The starting design is an antibody Fv modelled against a DUF4031 domain-containing protein from Alphaproteobacteria.

Target: MTVYIDNARRHYRGMRMCHMVADSTEELFAMVDLIGVDRKHIQFRGLAKEHFDVCAAMRDKALAAGAVPVSSREIVRIMQSRNSS

Starting design: VH: DVQLQESGPSLVKPSQTLSLTCSVTGDSIADDLWSWIRKFPGNRLEYMGFVDNKGKTKYNPSLKSRISITRDTSKNQYYLDLNSVTTEDTATYYCANLIKGYWGQGTLVTVSA VL: DIVLTQSPATLSVTPGNSVSLSCRASQSILDALHWYQQKSHESPRLLIKYASELMSGIPSRFSGSGSGTDFTLSINSVETEDFGMYFCQQPAGFPTTFGGGTKLEIK

Predicted complex (target, then binder):
Amino acid sequence: MTVYIDNARRHYRGMRMCHMVADSTEELFAMVDLIGVDRKHIQFRGLAKEHFDVCAAMRDKALAAGAVPVSSREIVRIMQSRNSS
Amino acid sequence: DVQLQESGPSLVKPSQTLSLTCSVTGDSIADDLWSWIRKFPGNRLEYMGFVDNKGKTKYNPSLKSRISITRDTSKNQYYLDLNSVTTEDTATYYCANLIKGYWGQGTLVTVSA
Amino acid sequence: DIVLTQSPATLSVTPGNSVSLSCRASQSILDALHWYQQKSHESPRLLIKYASELMSGIPSRFSGSGSGTDFTLSINSVETEDFGMYFCQQPAGFPTTFGGGTKLEIK
Repeated sequence: MTVYIDNARRHYRGMRMCHMVADSTEELFAMVDLIGVDRKHIQFRGLAKEHFDVCAAMRDKALAAGAVPVSSREIVRIMQSRNSS
Repeated sequence: DVQLQESGPSLVKPSQTLSLTCSVTGDSIADDLWSWIRKFPGNRLEYMGFVDNKGKTKYNPSLKSRISITRDTSKNQYYLDLNSVTTEDTATYYCANLIKGYWGQGTLVTVSA
Repeated sequence: DIVLTQSPATLSVTPGNSVSLSCRASQSILDALHWYQQKSHESPRLLIKYASELMSGIPSRFSGSGSGTDFTLSINSVETEDFGMYFCQQPAGFPTTFGGGTKLEIK
């Protein structure tokens, strides 16, 4: 079971934001607890688009913990696969 | 300003447990991930595993039956235990914070009869 | 495991000249490639993260490029303090893996 994170996108309000998704909500919550992101910032909880938006510094921590870097296209494909669960 | 220092025996006999301490100053081990890495003769580096901010661990699958990483946040120290060593475990052992890019200077551990 | 292959194994250079060091990954790792320097009897020092992001305090003569599988560390006008070992690291797949290193030595 895996956590996936895309590359930091070009800015929003001066910050680079990237998407982080996982095979399960439990894994996503475990990752944000580790990297210091509040669980309340989850987007689309329980739905196919369930994710967090995280900054580049939090991406560094996620990768160190074993998150898998993927393209933004792959994030979409992962979200679509959750839709069939 | 952040320093990591490995300590422990430089010689361990086969079949024994290799035990090392990493002492950290200038940062708290209660945050981030804290890792052990080793460098074999011939300069090959092998990642061994980490302990996280909640004391949970993740190990290289090649070592998971033999490795234990623990911590003591009150001493700001974390530890490596590697069980049942052989001469193939002879290496320089480093503690590191790979998020911030901090490494200790390493300690050579020789496994020999 | 993702294998990182560094070349050359040894690179002899006269101070003032420029060099390039290669790291190749066995599969695409996007931009997830870090470069370290380790001098004799010293701790490894992170130079560059994510292929091209120069770490604070690292001289601008160091630069990195590449993505996918092929990555390069460049040192423009090598200085005497640059001699030592250079290795790459990938954080894209657990466990993280390292290249075999390139030794940069004085010619």

All structures and outcomes are computed, and none is confirmed by experiment. Numbering runs sequentially along each chain, without an antibody scheme.

Heavy-chain L33, F50, D52 and I99 cover a helical patch formed by target L34, K61, A64 and A65, while heavy-chain D32 and K54 pair with target K61 and D33, respectively. Light-chain K49 and Y50 hold target D60, and light-chain L30 and A92 rest on the target loop around P69. Edits carry forward only when a variant beats the running best.

## Variant 1

Would light-chain D31->W and Y50->R improve, impair or maintain binding?

Result: They likely impair it greatly. Light-chain Y50 hydrogen-bonds to target D60 and lies against L63, whereas light-chain D31 only grazes the target. The variant has no reliable placement. Losing the tyrosine ring may be responsible, but so may adding a bulky tryptophan.

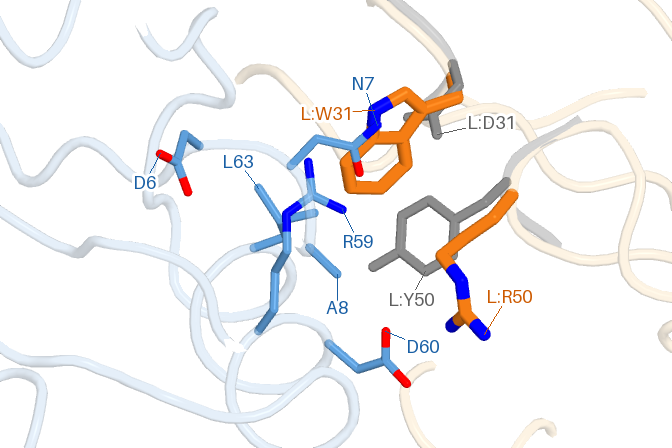
Light-chain Y50->R and D31->W are overlaid on the earlier pose near target N7, R59, D60 and L63, with old side chains gray, new ones orange and target residues blue. Throughout, dashed lines are the polar contacts of just the one model drawn; the text counts only contacts that most of the models share.

## Variant 2

Are heavy-chain K58->L and light-chain P91->N likely to hurt the interaction?

Result: No, it probably stays about the same. Leucine, like the lysine it replaces, only skims target A65. Asparagine sits closer to target L63 than proline does, with no evident net benefit.

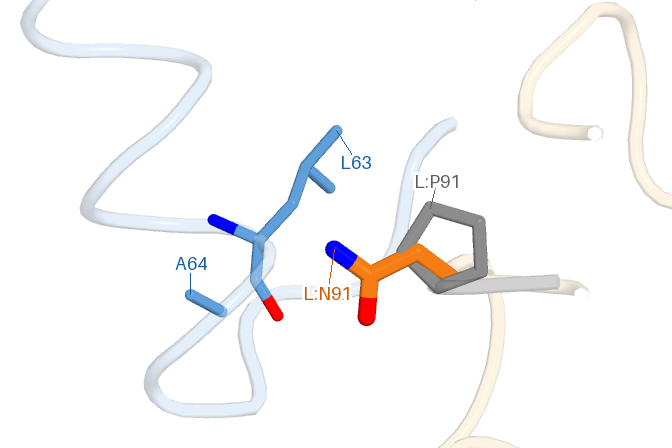
Light-chain P91->N is shown beside target L63 and A64.

## Variant 3

What do heavy-chain L33->I and light-chain K49->Q do to binding?

Result: They sharply weaken predicted binding. The leucine contacts target L34, A64 and A65, and the lysine forms a salt bridge with target D60. The variant cannot be placed confidently, perhaps because isoleucine branches differently or because glutamine lacks the charge.

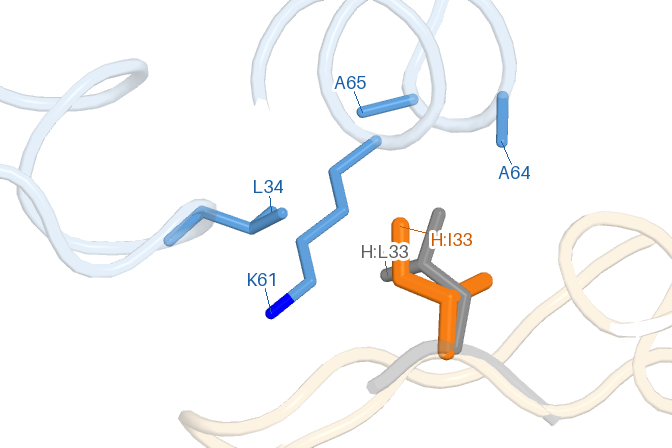
Heavy-chain L33->I is overlaid on the earlier pose near target L34, K61, A64 and A65.

## Variant 4

Should heavy-chain N53->Y and light-chain P91->A strengthen, weaken or preserve binding?

Result: They likely strengthen it, and this becomes the running best. Where asparagine barely reaches, tyrosine lies against target L34 and G36 and hydrogen-bonds to the D33 backbone. Alanine remains peripheral. Heavy-chain F50 and K56 replace heavy-chain L33 against target L34, and light-chain F94 meets target G66. The contacts point to the tyrosine, though neither edit is tested alone.

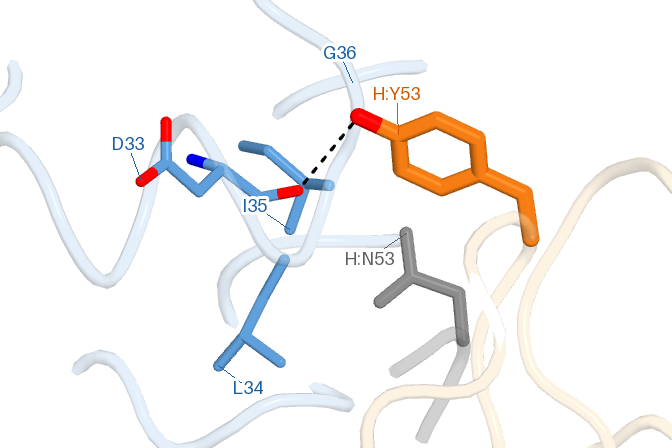
Heavy-chain N53->Y is shown with target D33, L34, I35 and G36.

## Variant 5

Would heavy-chain D32->E and L33->Y harm the interaction?

Result: Yes, the predicted harm is large, and no dependable pose emerges. In the running best, the aspartate only brushes target K61, while the leucine fits against target A64 and A65. Tyrosine may be too large for so close an approach to the helix.

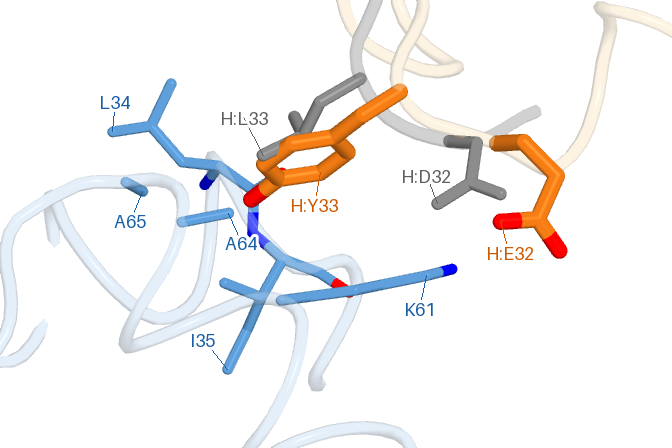
Heavy-chain L33->Y and D32->E are shown with target L34, K61, A64 and A65.

## Variant 6

How do heavy-chain D52->I and light-chain A91->P affect binding?

Result: They enhance predicted binding, and both carry forward, restoring the original proline. Isoleucine keeps the aspartate's contact with target L34 and adds I35, plausibly suiting these hydrophobic residues better than a charge does. Proline stays marginal. Heavy-chain D31 gains a backbone hydrogen bond to target K61 and heavy-chain I99 reaches target D60, although some contacts go, including the bond from heavy-chain Y53 to target D33.

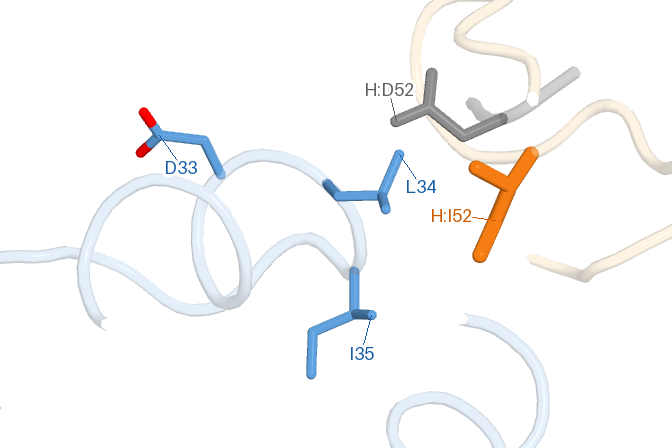
Heavy-chain D52->I is shown beside target D33, L34 and I35.

## Variant 7

Would you expect light-chain D31->E and E53->P to raise, lower or maintain affinity?

Result: They likely maintain it. The longer acid trades a hydrogen bond to target N7 for a salt bridge with R59, while proline gives up a salt bridge with target R10. Gain and loss may cancel.

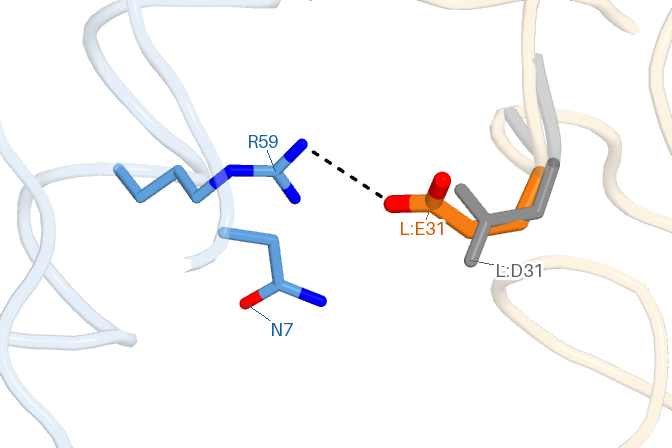
Light-chain D31->E is shown with target N7 and R59.

## Variant 8

Are heavy-chain F50->Y and Y53->N likely to weaken the interaction?

Result: No, they should help, and this becomes the running best. The new tyrosine keeps the ring's contact with target A65, though not L34, and hydrogen-bonds to the A65 backbone as heavy-chain K58 stops doing so. The restored asparagine trades contact with target G36 for a hydrogen bond to K61. Heavy-chain L33 and I52 also gain packing against target A65 and K61, respectively. Either edit could supply the benefit.

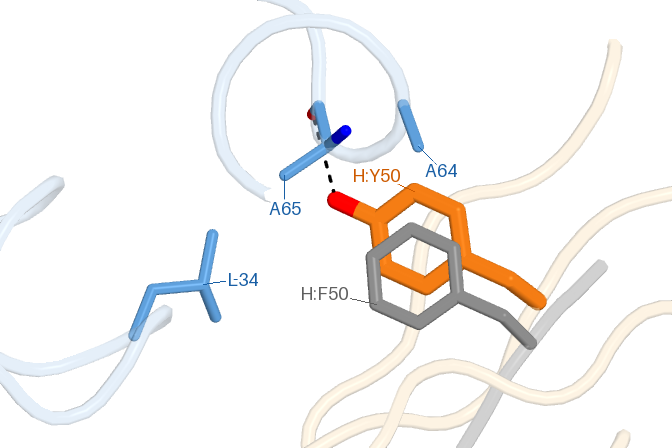
Heavy-chain F50->Y is shown with target L34, A64 and A65.

## Variant 9

What happens to binding with light-chain D31->N and Y50->N?

Result: Predicted binding falls steeply. Light-chain position 31 is marginal before and after, but the short asparagine at 50 loses the hydrogen bond to target D60 and the packing against D60 and L63. That loss is the likelier cause.

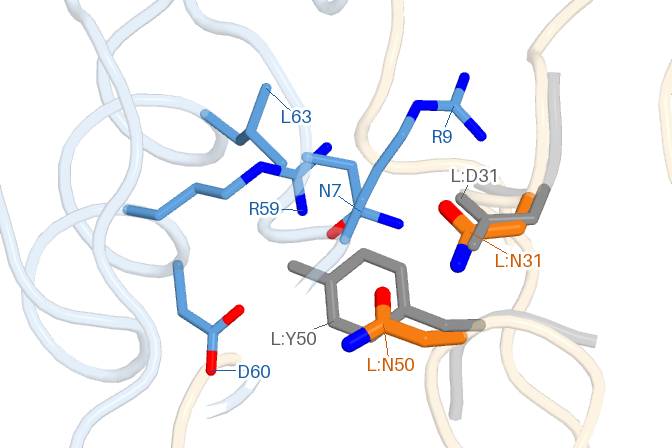
Light-chain Y50->N and D31->N are shown with target N7, R59, D60 and L63.

## Variant 10

Do light-chain D31->E and F94->Q improve, impair or preserve binding?

Result: They likely impair it, despite added contacts. Glutamate bonds to target N7 and R59, and glutamine settles against target G66, which phenylalanine only skims. Since the same glutamate is tolerated in variant 7, suspicion falls on losing the aromatic ring, though the contacts do not explain the drop.

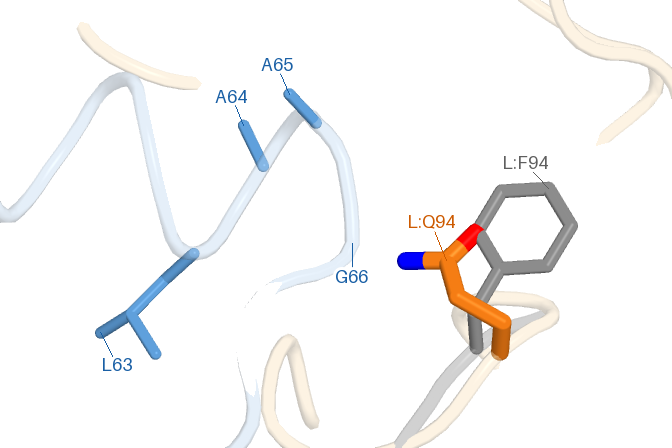
Light-chain F94->Q is shown near target A64, A65 and G66.

## Variant 11

Would light-chain L30->Y and K49->H hurt the interaction?

Result: Yes, they likely hurt it. Tyrosine covers target P69 and V70 just as leucine does. Histidine, shorter than lysine and mostly neutral, loses the salt bridge with target D60, which probably explains the decline.

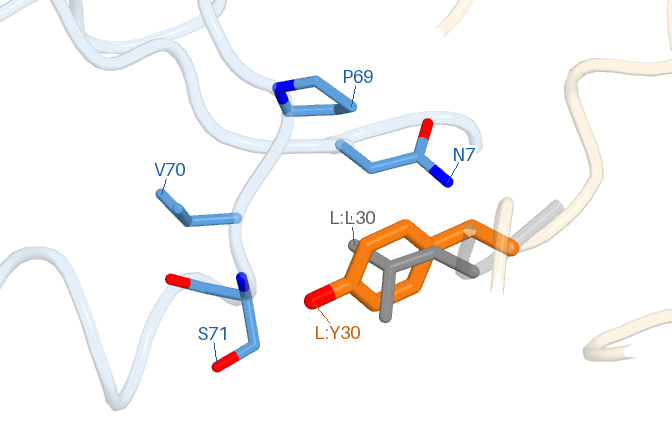
Light-chain L30->Y is shown with target N7, P69, V70 and S71.

## Variant 12

What do heavy-chain D31->S and L33->A do to binding?

Result: They greatly impair modelled binding. The backbone hydrogen bond from heavy-chain position 31 to target K61 disappears, and alanine is too short to reproduce leucine's packing against target A64 and A65. Both losses may matter.

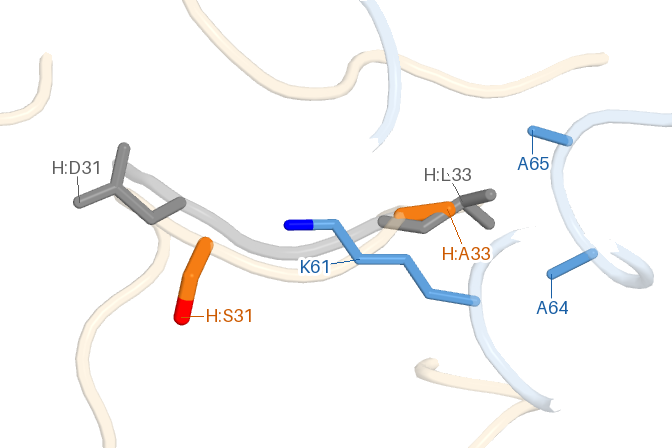
Heavy-chain L33->A and D31->S are shown with target K61, A64 and A65.

## Variant 13

Should heavy-chain D32->N and I52->L strengthen, weaken or maintain binding?

Result: They likely weaken it severely. Leucine retains target L34 and K61 but misses I35, suggesting that branching matters. Asparagine grazes target K61 as aspartate does, yet removing a negative charge near that lysine could also be costly.

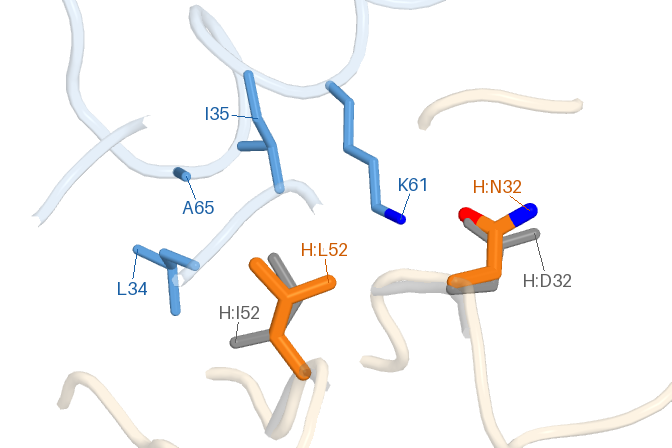
Heavy-chain I52->L and D32->N are shown with target L34, I35, K61 and A65.

## Variant 14

Are heavy-chain L33->R and light-chain Y50->W likely to harm the interaction?

Result: Yes, the expected loss is large, and the variant finds no convincing placement. Arginine brings length and charge where leucine meets target A64 and A65, and tryptophan removes the tyrosine hydroxyl near target D60. Either could spoil the fit.

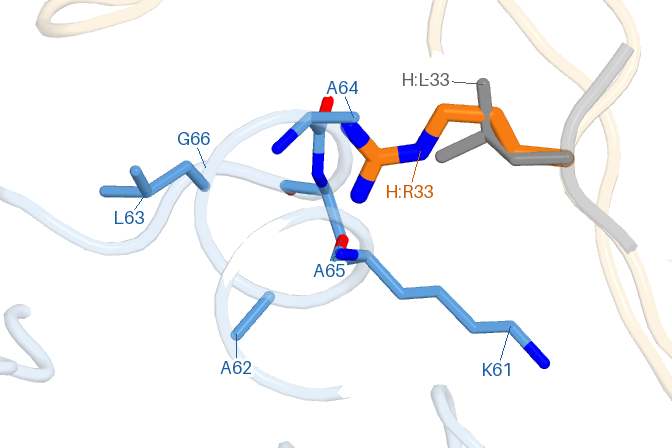
Heavy-chain L33->R is overlaid on the earlier pose near target K61, A64 and A65.

## Variant 15

How do heavy-chain I52->W and light-chain P91->W affect binding?

Result: Predicted binding is far weaker. Both tryptophans add contacts, the heavy-chain one with target A65 and the L34 backbone, the light-chain one with target L63 and A64. However, heavy-chain D31 and N53 lose their hydrogen bonds to target K61, and heavy-chain I99 leaves target D60. The extra bulk may displace these neighbours.

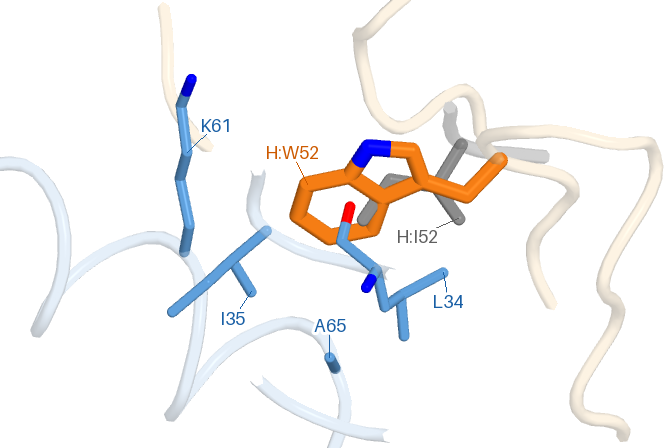
Heavy-chain I52->W is shown with target L34, I35, K61 and A65.

## Variant 16

Would heavy-chain K58->R and light-chain A92->S raise, lower or preserve affinity?

Result: They likely preserve it, so the running best stands. Serine keeps alanine's contact with target P69. Arginine and light-chain G93 gain hydrogen bonds to the target backbone at A65 and A67, respectively, which may merely replace bonds to water.

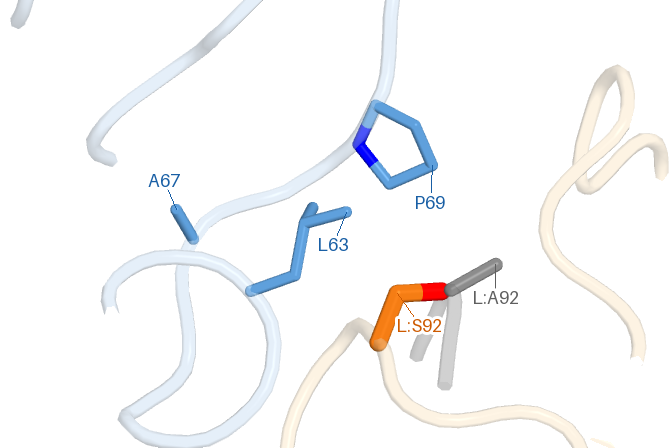
Light-chain A92->S is shown with target L63, A67 and P69.

## Variant 17

Would heavy-chain Y50->D and light-chain P91->T hurt the interaction?

Result: Yes, they likely hurt it badly. Aspartate loses both the packing and the hydrogen bond at target A65, and heavy-chain I52 slips off target K61. Threonine, like proline, makes only glancing contact, so replacing the ring with a charge is the more plausible cause.

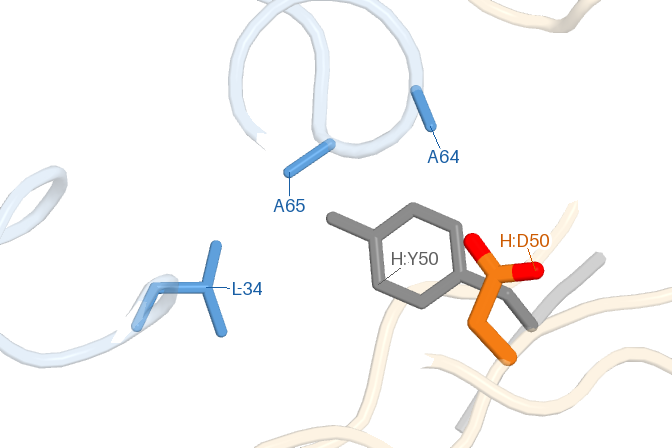
Heavy-chain Y50->D is shown with target L34, A64 and A65.

## The final design

Variant 8 is the overall best, with far better predicted binding than the start. After the reversions, its only net edits are heavy-chain F50->Y and D52->I, both in CDR-H2.

Final design: VH: DVQLQESGPSLVKPSQTLSLTCSVTGDSIADDLWSWIRKFPGNRLEYMGYVINKGKTKYNPSLKSRISITRDTSKNQYYLDLNSVTTEDTATYYCANLIKGYWGQGTLVTVSA VL: DIVLTQSPATLSVTPGNSVSLSCRASQSILDALHWYQQKSHESPRLLIKYASELMSGIPSRFSGSGSGTDFTLSINSVETEDFGMYFCQQPAGFPTTFGGGTKLEIK

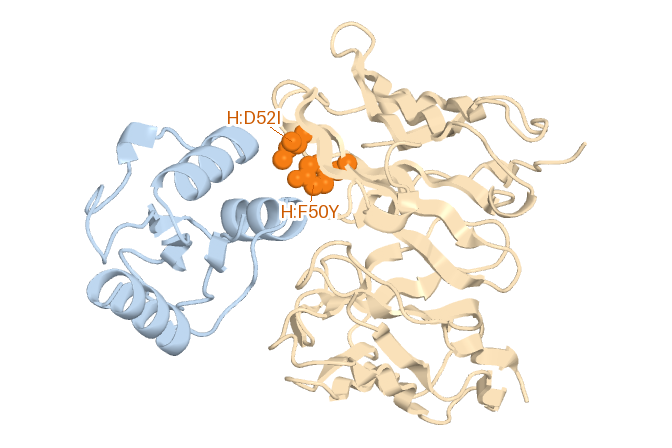
The final complex shows the target in pale blue and the binder in pale orange, with side chains that differ from the start as orange spheres.

The predictions favor closely fitted hydrophobic side chains over the target's helices: heavy-chain I52 on target L34 and I35, heavy-chain L33 on target A64 and A65, and heavy-chain Y50, which also hydrogen-bonds to the target A65 backbone. Heavy-chain I99 completes this patch but is never varied.

They also favor polar partners for the adjoining charges. Target D60 takes a positive charge from light-chain K49 and a ring and hydroxyl from light-chain Y50, while target K61 hydrogen-bonds with heavy-chain D31 and N53. Light-chain L30 and A92 cover target P69.

Because the edits come in pairs, individual blame remains an inference. Still, the predictions argue against reshaping heavy-chain L33 or I52, replacing either chain's Y50, removing the charge of light-chain K49, or adding bulk that gains contacts at the expense of existing ones.